The surface this binder covers, on a tail assembly chaperone from Rhodobacterales, is made of helices and the loops that follow them, with a patch of hydrophobic side chains lying beside several acidic ones. The binder is a 68-residue helical minibinder.

Target sequence: MANKVRGQIAADFEGEKINLLLSTNAICELEDAADLPIDEFLDKFSEGRKPRMKDLRLLFWALMLGERPKATVEEAGALIDGLRGDHERIMTEAIMAAFPDASEAGDGEPGK

Starting binder sequence: SEIALVVFSMLVNKFVNAGEERAKKVAERIRKHIERQSPETVERMYRQGERQDPEAMELVRRYLYENQ

This is the structural model for those sequences.
Amino acid sequence: MANKVRGQIAADFEGEKINLLLSTNAICELEDAADLPIDEFLDKFSEGRKPRMKDLRLLFWALMLGERPKATVEEAGALIDGLRGDHERIMTEAIMAAFPDASEAGDGEPGK
Amino acid sequence: SEIALVVFSMLVNKFVNAGEERAKKVAERIRKHIERQSPETVERMYRQGERQDPEAMELVRRYLYENQ
């Protein structure tokens, strides 16, 4: 049987599978931790911007909270390291899943 | 990029729901966001906006044009 929650993305963490999700709660936690509204935080990753690694780390920390409520930013850093560059795909997929109107309106197909 | 499309959609929504003073600040963020994108991405953003909320896009364009 398929996914437990639409928009989850599976990743490896410490030899195990973890499901990542930019849920409403994850967004709230992220906004609080960053002291920024979600649109301002995500803008850091837009074309022409240069996000800091701590911003990427904080995003992945929030993505972990659904399955690891006590996840730390250090664990998020370790998750990113283990992804070996796949974090860009995962980040994009999680964001597009959380805001499907932008994805479905784009060209009538799922995002690339 | 796909993230640019998401950010644009959120900024447009924020613009149309803002009061007059805040709308000016949001519009400036929209201008800067557009300026950072490739022409292809800008076309995609506008096409998405027209499909999603054509009235909102008209208000955005009017504001940006009037404040050039």

Every structure and binding effect here is predicted by computation, and none is an experimental finding. We compare each mutant with the reference, the best design so far, which at first is the starting binder. Substitutions are always in the binder.

## Mutant 1: M10G+R36L

Q: Met10 rests against the target's Asp39 and Phe99, while Arg36 forms a salt bridge with target Asp43 and lies against target Arg49. If we swap in M10G+R36L, does the binder hold on any differently?

A: Yes, it is predicted to lose hold, and it cannot be placed reliably on the target. Glycine removes packing and tends to destabilize helices, while leucine cannot form the salt bridge, so either could be responsible.

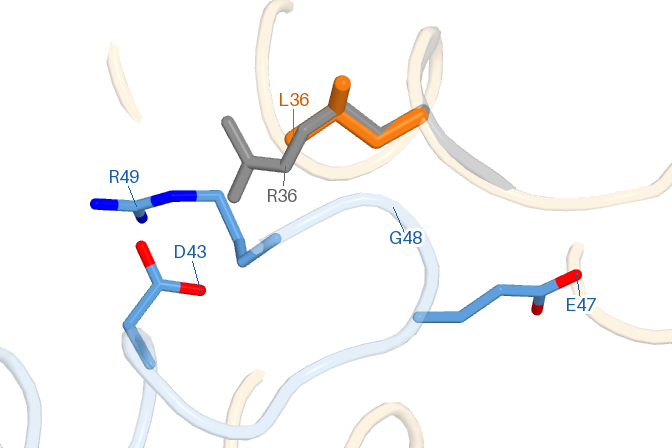
R36L is laid onto the reference pose, with the old side chain gray, the new one orange, and target Asp43, Glu47 and Arg49 blue. Throughout, dashed lines are the polar contacts of just the one model drawn; the text counts only contacts that most of the models share.

## Mutant 2: M10F+K14G

Q: Met10 touches target Asp39 and Phe99, and Lys14 pairs its charge with the same aspartate. Does M10F+K14G leave affinity intact?

A: No, predicted affinity drops, and the binding geometry becomes uncertain. Phenylalanine may be too bulky here, or the loss of lysine's charge may be the problem.

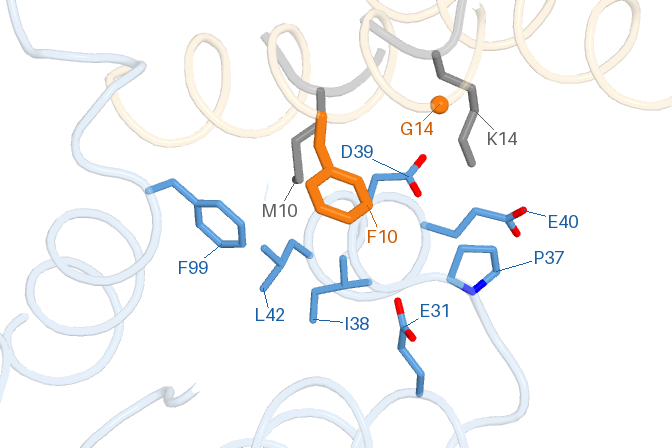
M10F+K14G is shown with target Asp39, Glu40, Leu42 and Phe99.

## Mutant 3: L5R+V7A

Q: Leu5 only grazes target Ala102, whereas Val7 sits against target Leu42 and Asp43. What does L5R+V7A do to the interaction?

A: It loosens the modelled interaction, leaving no dependable pose. Shrinking Val7 plausibly opens a gap in the interface, though the new arginine may also contribute.

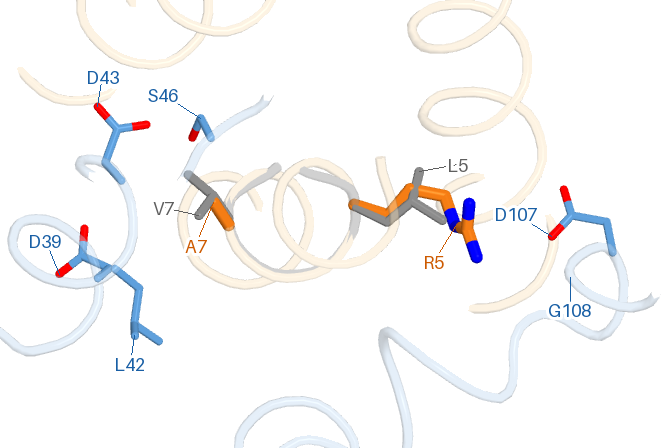
L5R+V7A appears with target Leu42, Asp43 and Asp107.

## Mutant 4: M10L+H33L

Q: Met10 contacts target Asp39 and Phe99, and His33, on the second helix, hydrogen-bonds to target Asp43. Does M10L+H33L change the binder's hold?

A: Yes, it is predicted to hold on far better, and this mutant becomes the reference. Leu10 keeps methionine's partners, while Leu33 only brushes target Asp43 and Ser46. Binder Arg36 gains hydrogen bonds to target Ser46 and the Glu47 backbone, and binder Gln48 to the target's Asp101 backbone, although binder Ser38 loses its backbone bond to Glu47. The less flexible leucine may fit position 10 more cheaply, or replacing histidine may let the second helix settle. We cannot separate the two.

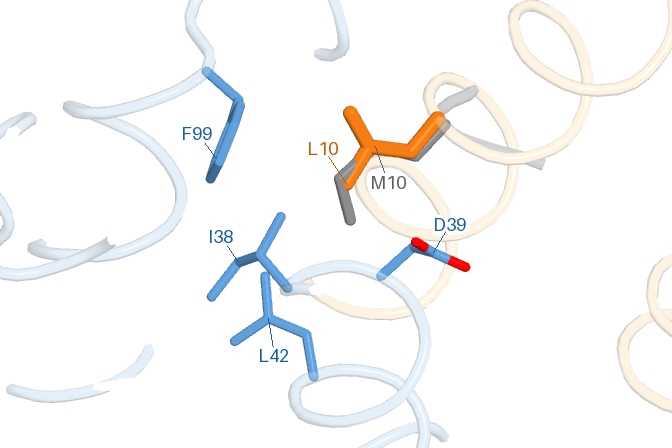
M10L is shown among target Ile38, Asp39, Leu42 and Phe99.

## Mutant 5: A4M+Q52M

Q: Ala4 lightly touches target Ser46, as Gln52 does target Asp101. Does affinity stay intact with A4M+Q52M?

A: No, computed affinity drops. Met4 lies against target Ser46 and Glu47, and Met52 against target Asp101. However, binder Arg36 loses its bond to the Glu47 backbone, and binder Gln48 shifts its bond to the target's Ala102 backbone. The added bulk may disturb a better polar fit.

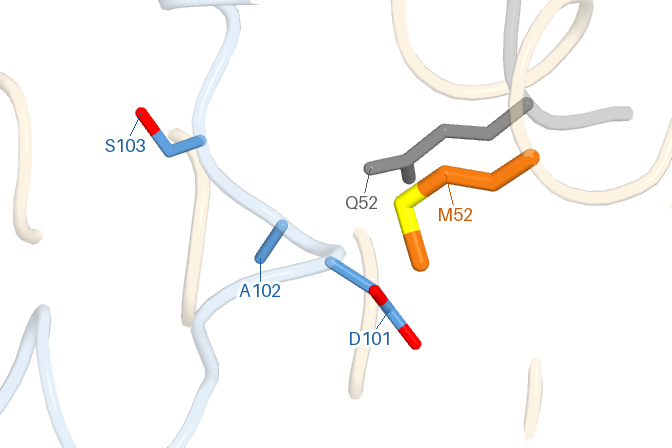
Q52M appears beside target Asp101, Ala102 and Ser103.

## Mutant 6: I3L+R36V

Q: Ile3 nestles against target Phe45 and Ile95, and Arg36 bonds to target Asp43, Ser46 and Glu47. What does I3L+R36V do to the interaction?

A: It greatly loosens the predicted interaction, and no clear pose emerges. Valine can make none of arginine's side-chain bonds, and leucine's different branching may suit the hydrophobic patch less well.

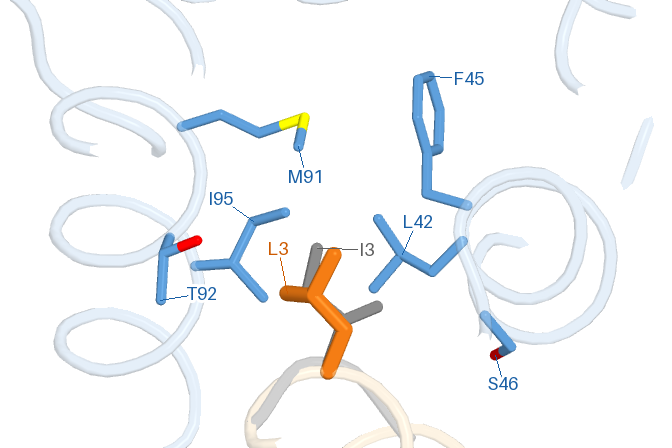
I3L is shown with target Phe45, Met91 and Ile95.

## Mutant 7: R29L+R51I

Q: Arg29 forms salt bridges with target Asp39 and Glu40, and Arg51 hydrogen-bonds to the target's Ser103 backbone. With R29L+R51I, does the binder hold on any differently?

A: Yes, its predicted hold is far weaker, and its placement is unresolved. The likely cost is replacing polar partners for an acidic target with side chains that offer neither charge nor hydrogen bonds.

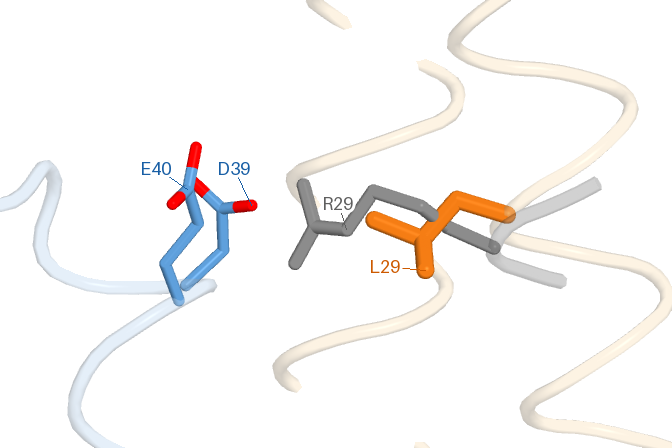
R29L is laid onto the reference pose beside target Asp39 and Glu40.

## Mutant 8: S9F+L33F

Q: Ser9 contacts target Ala102, and Leu33 skims target Asp43 and Ser46. Does S9F+L33F leave affinity intact?

A: Yes, predicted affinity is about the same, so we keep the reference. Phe9 covers target Asp101 and Ala102, and Phe33 meets target Asp43, but binder Arg36 loses its bond to target Glu47 and its contact with Gly48. Gains and losses may cancel.

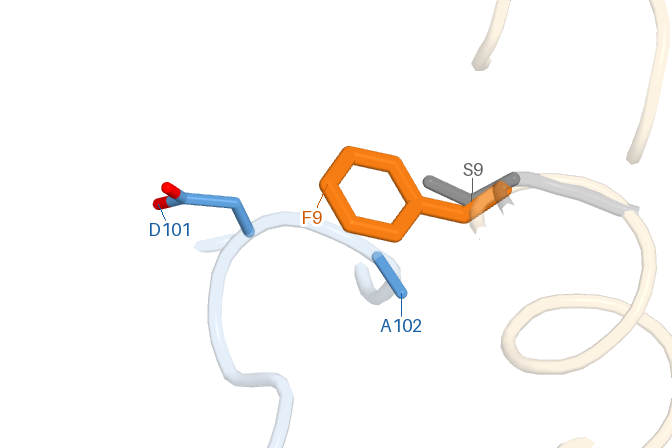
S9F appears next to target Asp101 and Ala102.

## Mutant 9: R36E+S38T+R44A

Q: Arg36 bonds to target Asp43, Ser46 and Glu47, Ser38 grazes that same Glu47, and Arg44 pairs with target Glu104. What does R36E+S38T+R44A do to the interaction?

A: It loosens the computed interaction. Glu36 only brushes target Glu47 and Arg49, Thr38 has no lasting contact, and Ala44 hardly reaches target Glu104. Reversing the charge opposite Asp43 is a plausible cause, though it is not isolated.

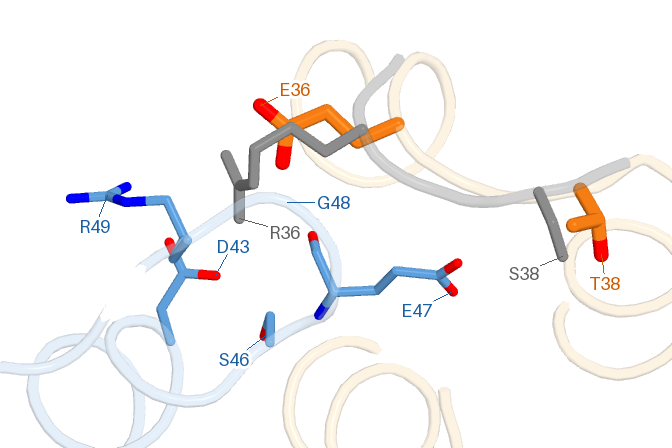
R36E+S38T is shown with target Asp43, Ser46, Glu47 and Arg49.

## Mutant 10: L5Y+Q48Y

Q: Leu5 skims target Ala102, while Gln48 rests on it and bonds to the target's Asp101 backbone. If we swap in L5Y+Q48Y, does the hold change?

A: Yes, the binder is expected to lose hold. Both tyrosines make only glancing contact, the backbone bond disappears, and binder Arg44 and Arg47 lose their salt bridges to target Glu104. The rings may displace this stretch of the target.

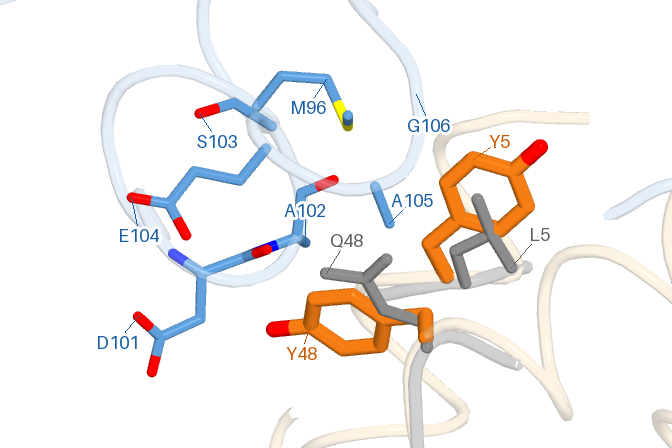
L5Y+Q48Y appears with target Asp101, Ala102, Glu104 and Ala105.

## Mutant 11: I3W+R36D

Q: Ile3 meets target Phe45 and Ile95, and Arg36 engages target Asp43 and the following loop. Does I3W+R36D preserve affinity?

A: No, predicted affinity drops sharply, with no trustworthy pose to inspect. Tryptophan may overfill isoleucine's space, and aspartate probably repels Asp43.

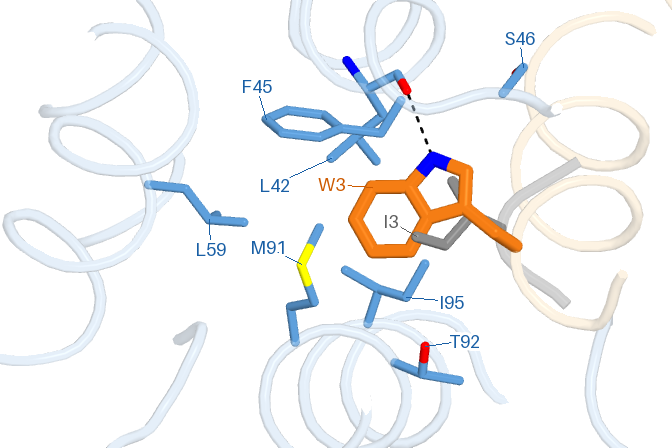
I3W is shown among target Leu42, Phe45, Met91 and Ile95.

## Mutant 12: V6W+Q37E+T41K

Q: Val6 fits against target Ile95, Phe99 and Ala102. Gln37 bonds to the backbone of target Glu47, which binder Thr41 just touches. What does V6W+Q37E+T41K do to the interaction?

A: It loosens the modelled interaction severely, and the binder finds no definite position. Tryptophan in a valine-sized space could prop the surfaces apart, although the new charges near Glu47 may matter too.

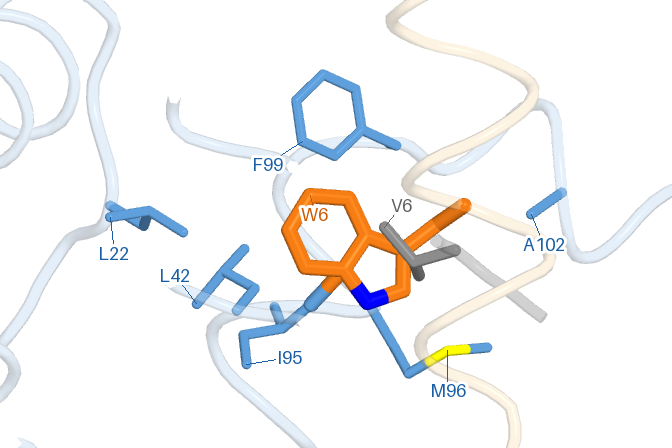
V6W appears with target Ile95, Met96, Phe99 and Ala102.

## Mutant 13: S9A+K14Y

Q: Ser9 lies against target Ala102, and Lys14 forms a salt bridge with target Asp39. Does the binder hold on differently with S9A+K14Y?

A: Yes, its predicted hold weakens. Ala9 keeps serine's contact and Tyr14 hydrogen-bonds to Asp39, but binder Arg36 and Gln48 lose their bonds to the target backbone. A neutral hydrogen bond may be a poor substitute for the charge pair.

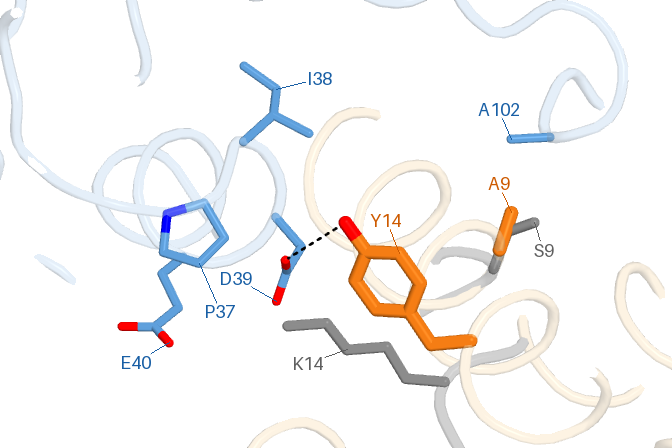
S9A+K14Y is shown with target Asp39, Glu40 and Ala102.

## Mutant 14: L10N+K14W

Q: Leu10 contacts target Phe99 and Asp39, the latter also paired with binder Lys14. Does L10N+K14W leave affinity intact?

A: No, computed affinity falls steeply, and the pose is uncertain. Asparagine is probably too polar for the phenylalanine, and tryptophan offers the aspartate no positive charge.

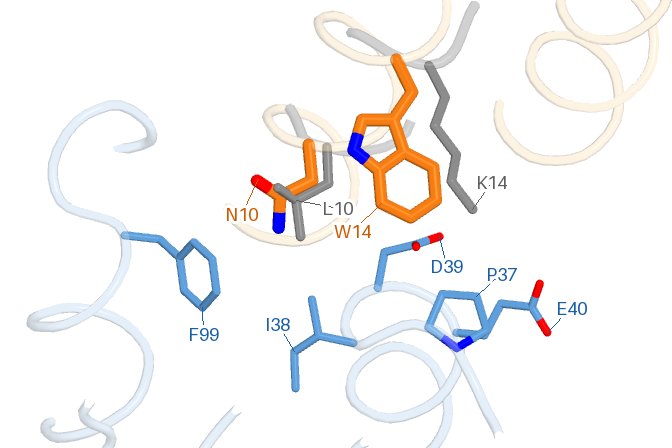
L10N+K14W appears with target Ile38, Asp39, Glu40 and Phe99.

## Mutant 15: L11Q+R44E+R47S

Q: Leu11 rests on target Asp39, while Arg44 and Arg47, on the third helix, form salt bridges with target Glu104. What does L11Q+R44E+R47S do to the interaction?

A: It tightens the predicted interaction, and all three substitutions enter the reference. Gln11 keeps the contact with Asp39 and adds a hydrogen bond, while Glu44 and Ser47 make no consistent contact. Binder Arg29 loses its bridge to Asp39, and binder Gln48 its bond to target Asp101. A polar partner for Asp39 may explain the gain, though we never see L11Q alone. The Glu104 bridges appear dispensable here.

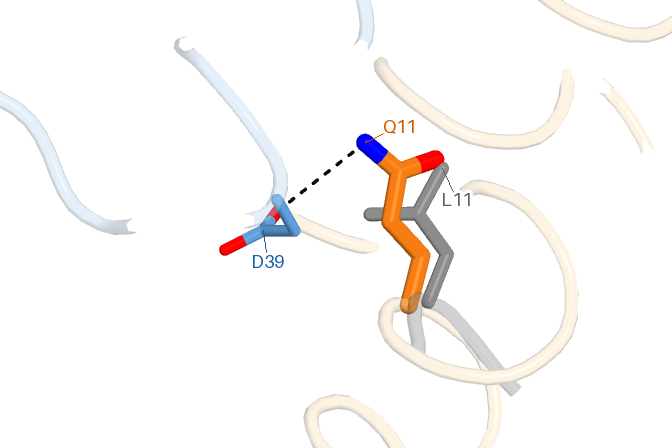
L11Q is shown beside target Asp39.

## Mutant 16: S9K+V16A

Q: Ser9 touches target Ala102, and Val16 has no regular partner on the target. If we swap in S9K+V16A, does the binder hold on any differently?

A: Yes, it is predicted to hold on better, and this mutant becomes the reference. Lys9 only brushes target Phe99, Pro100 and Asp101, and Ala16 stays out of the interface, so their own contacts explain little. Target Asp101 now meets binder Gln48 and forms a salt bridge with binder Arg51, despite the like charge of binder Glu44 nearby. The benefit may be indirect.

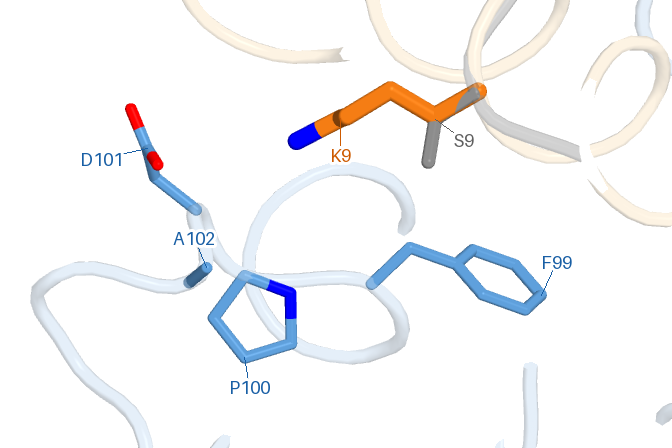
S9K appears with target Phe99, Pro100, Asp101 and Ala102.

## Mutant 17: I3L+K14S

Q: Ile3 now contacts target Phe45, Met91 and Ile95, and Lys14 pairs with target Asp39 and Glu40. Does I3L+K14S leave affinity intact?

A: No, predicted affinity drops a long way. Leu3 keeps Phe45 and Ile95 but loses Met91, Ser14 no longer engages the target, and binder Glu2 slips off target Thr92. The lost salt bridges and the altered hydrophobic fit may both contribute.

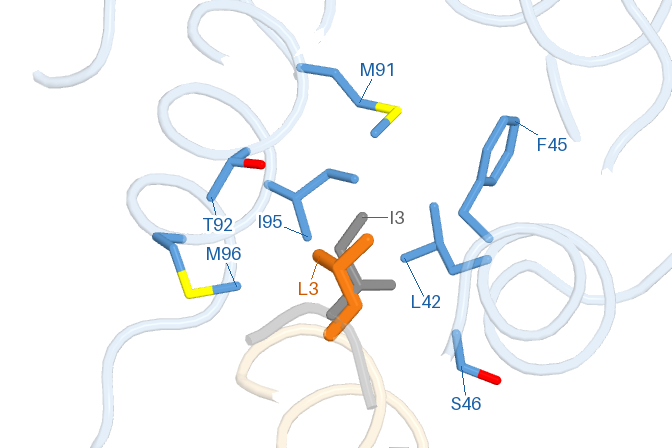
I3L is shown with target Phe45, Met91, Thr92 and Ile95.

## What the target wants

The best design is mutant 16, which carries S9K+M10L+L11Q+V16A+H33L+R44E+R47S and is predicted to bind far better than the start.

Final binder sequence: SEIALVVFKLQVNKFANAGEERAKKVAERIRKLIERQSPETVEEMYSQGERQDPEAMELVRRYLYENQ

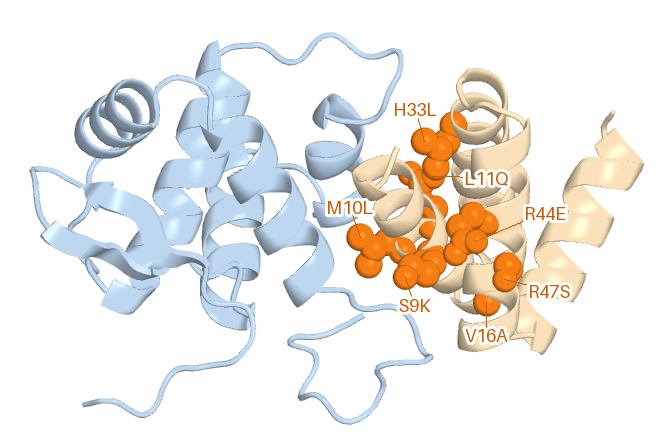
The final complex shows the target in pale blue and the binder in pale orange, with side chains that differ from the start as orange spheres.

The predictions favor medium-sized aliphatic side chains along the binder's first helix. Ile3, Val6, Val7 and Leu10 together cover the target's Leu42, Phe45, Met91, Ile95 and Phe99. Mutants that make these positions aromatic, tiny or polar all fare worse, as do both with leucine at position 3, although each carries other substitutions.

Around that patch, they favor positive charges and hydrogen-bond donors. Binder Gln11, Lys14 and Arg29 serve the target's Asp39 and Glu40, binder Arg36 links target Asp43 with the following loop, and binder Gln48 and Arg51 meet target Asp101. Every mutant that replaces Lys14, Arg29 or Arg36 loses predicted affinity.

Binder positions 9, 33, 44 and 47 appear more accommodating, but extra bulk at the rim brings no predicted gain in these mutants, even where it adds contact. The predictions favor keeping the aliphatic face snug, giving the acids beside it polar partners, and avoiding acidic or hydrophobic replacements for Arg36.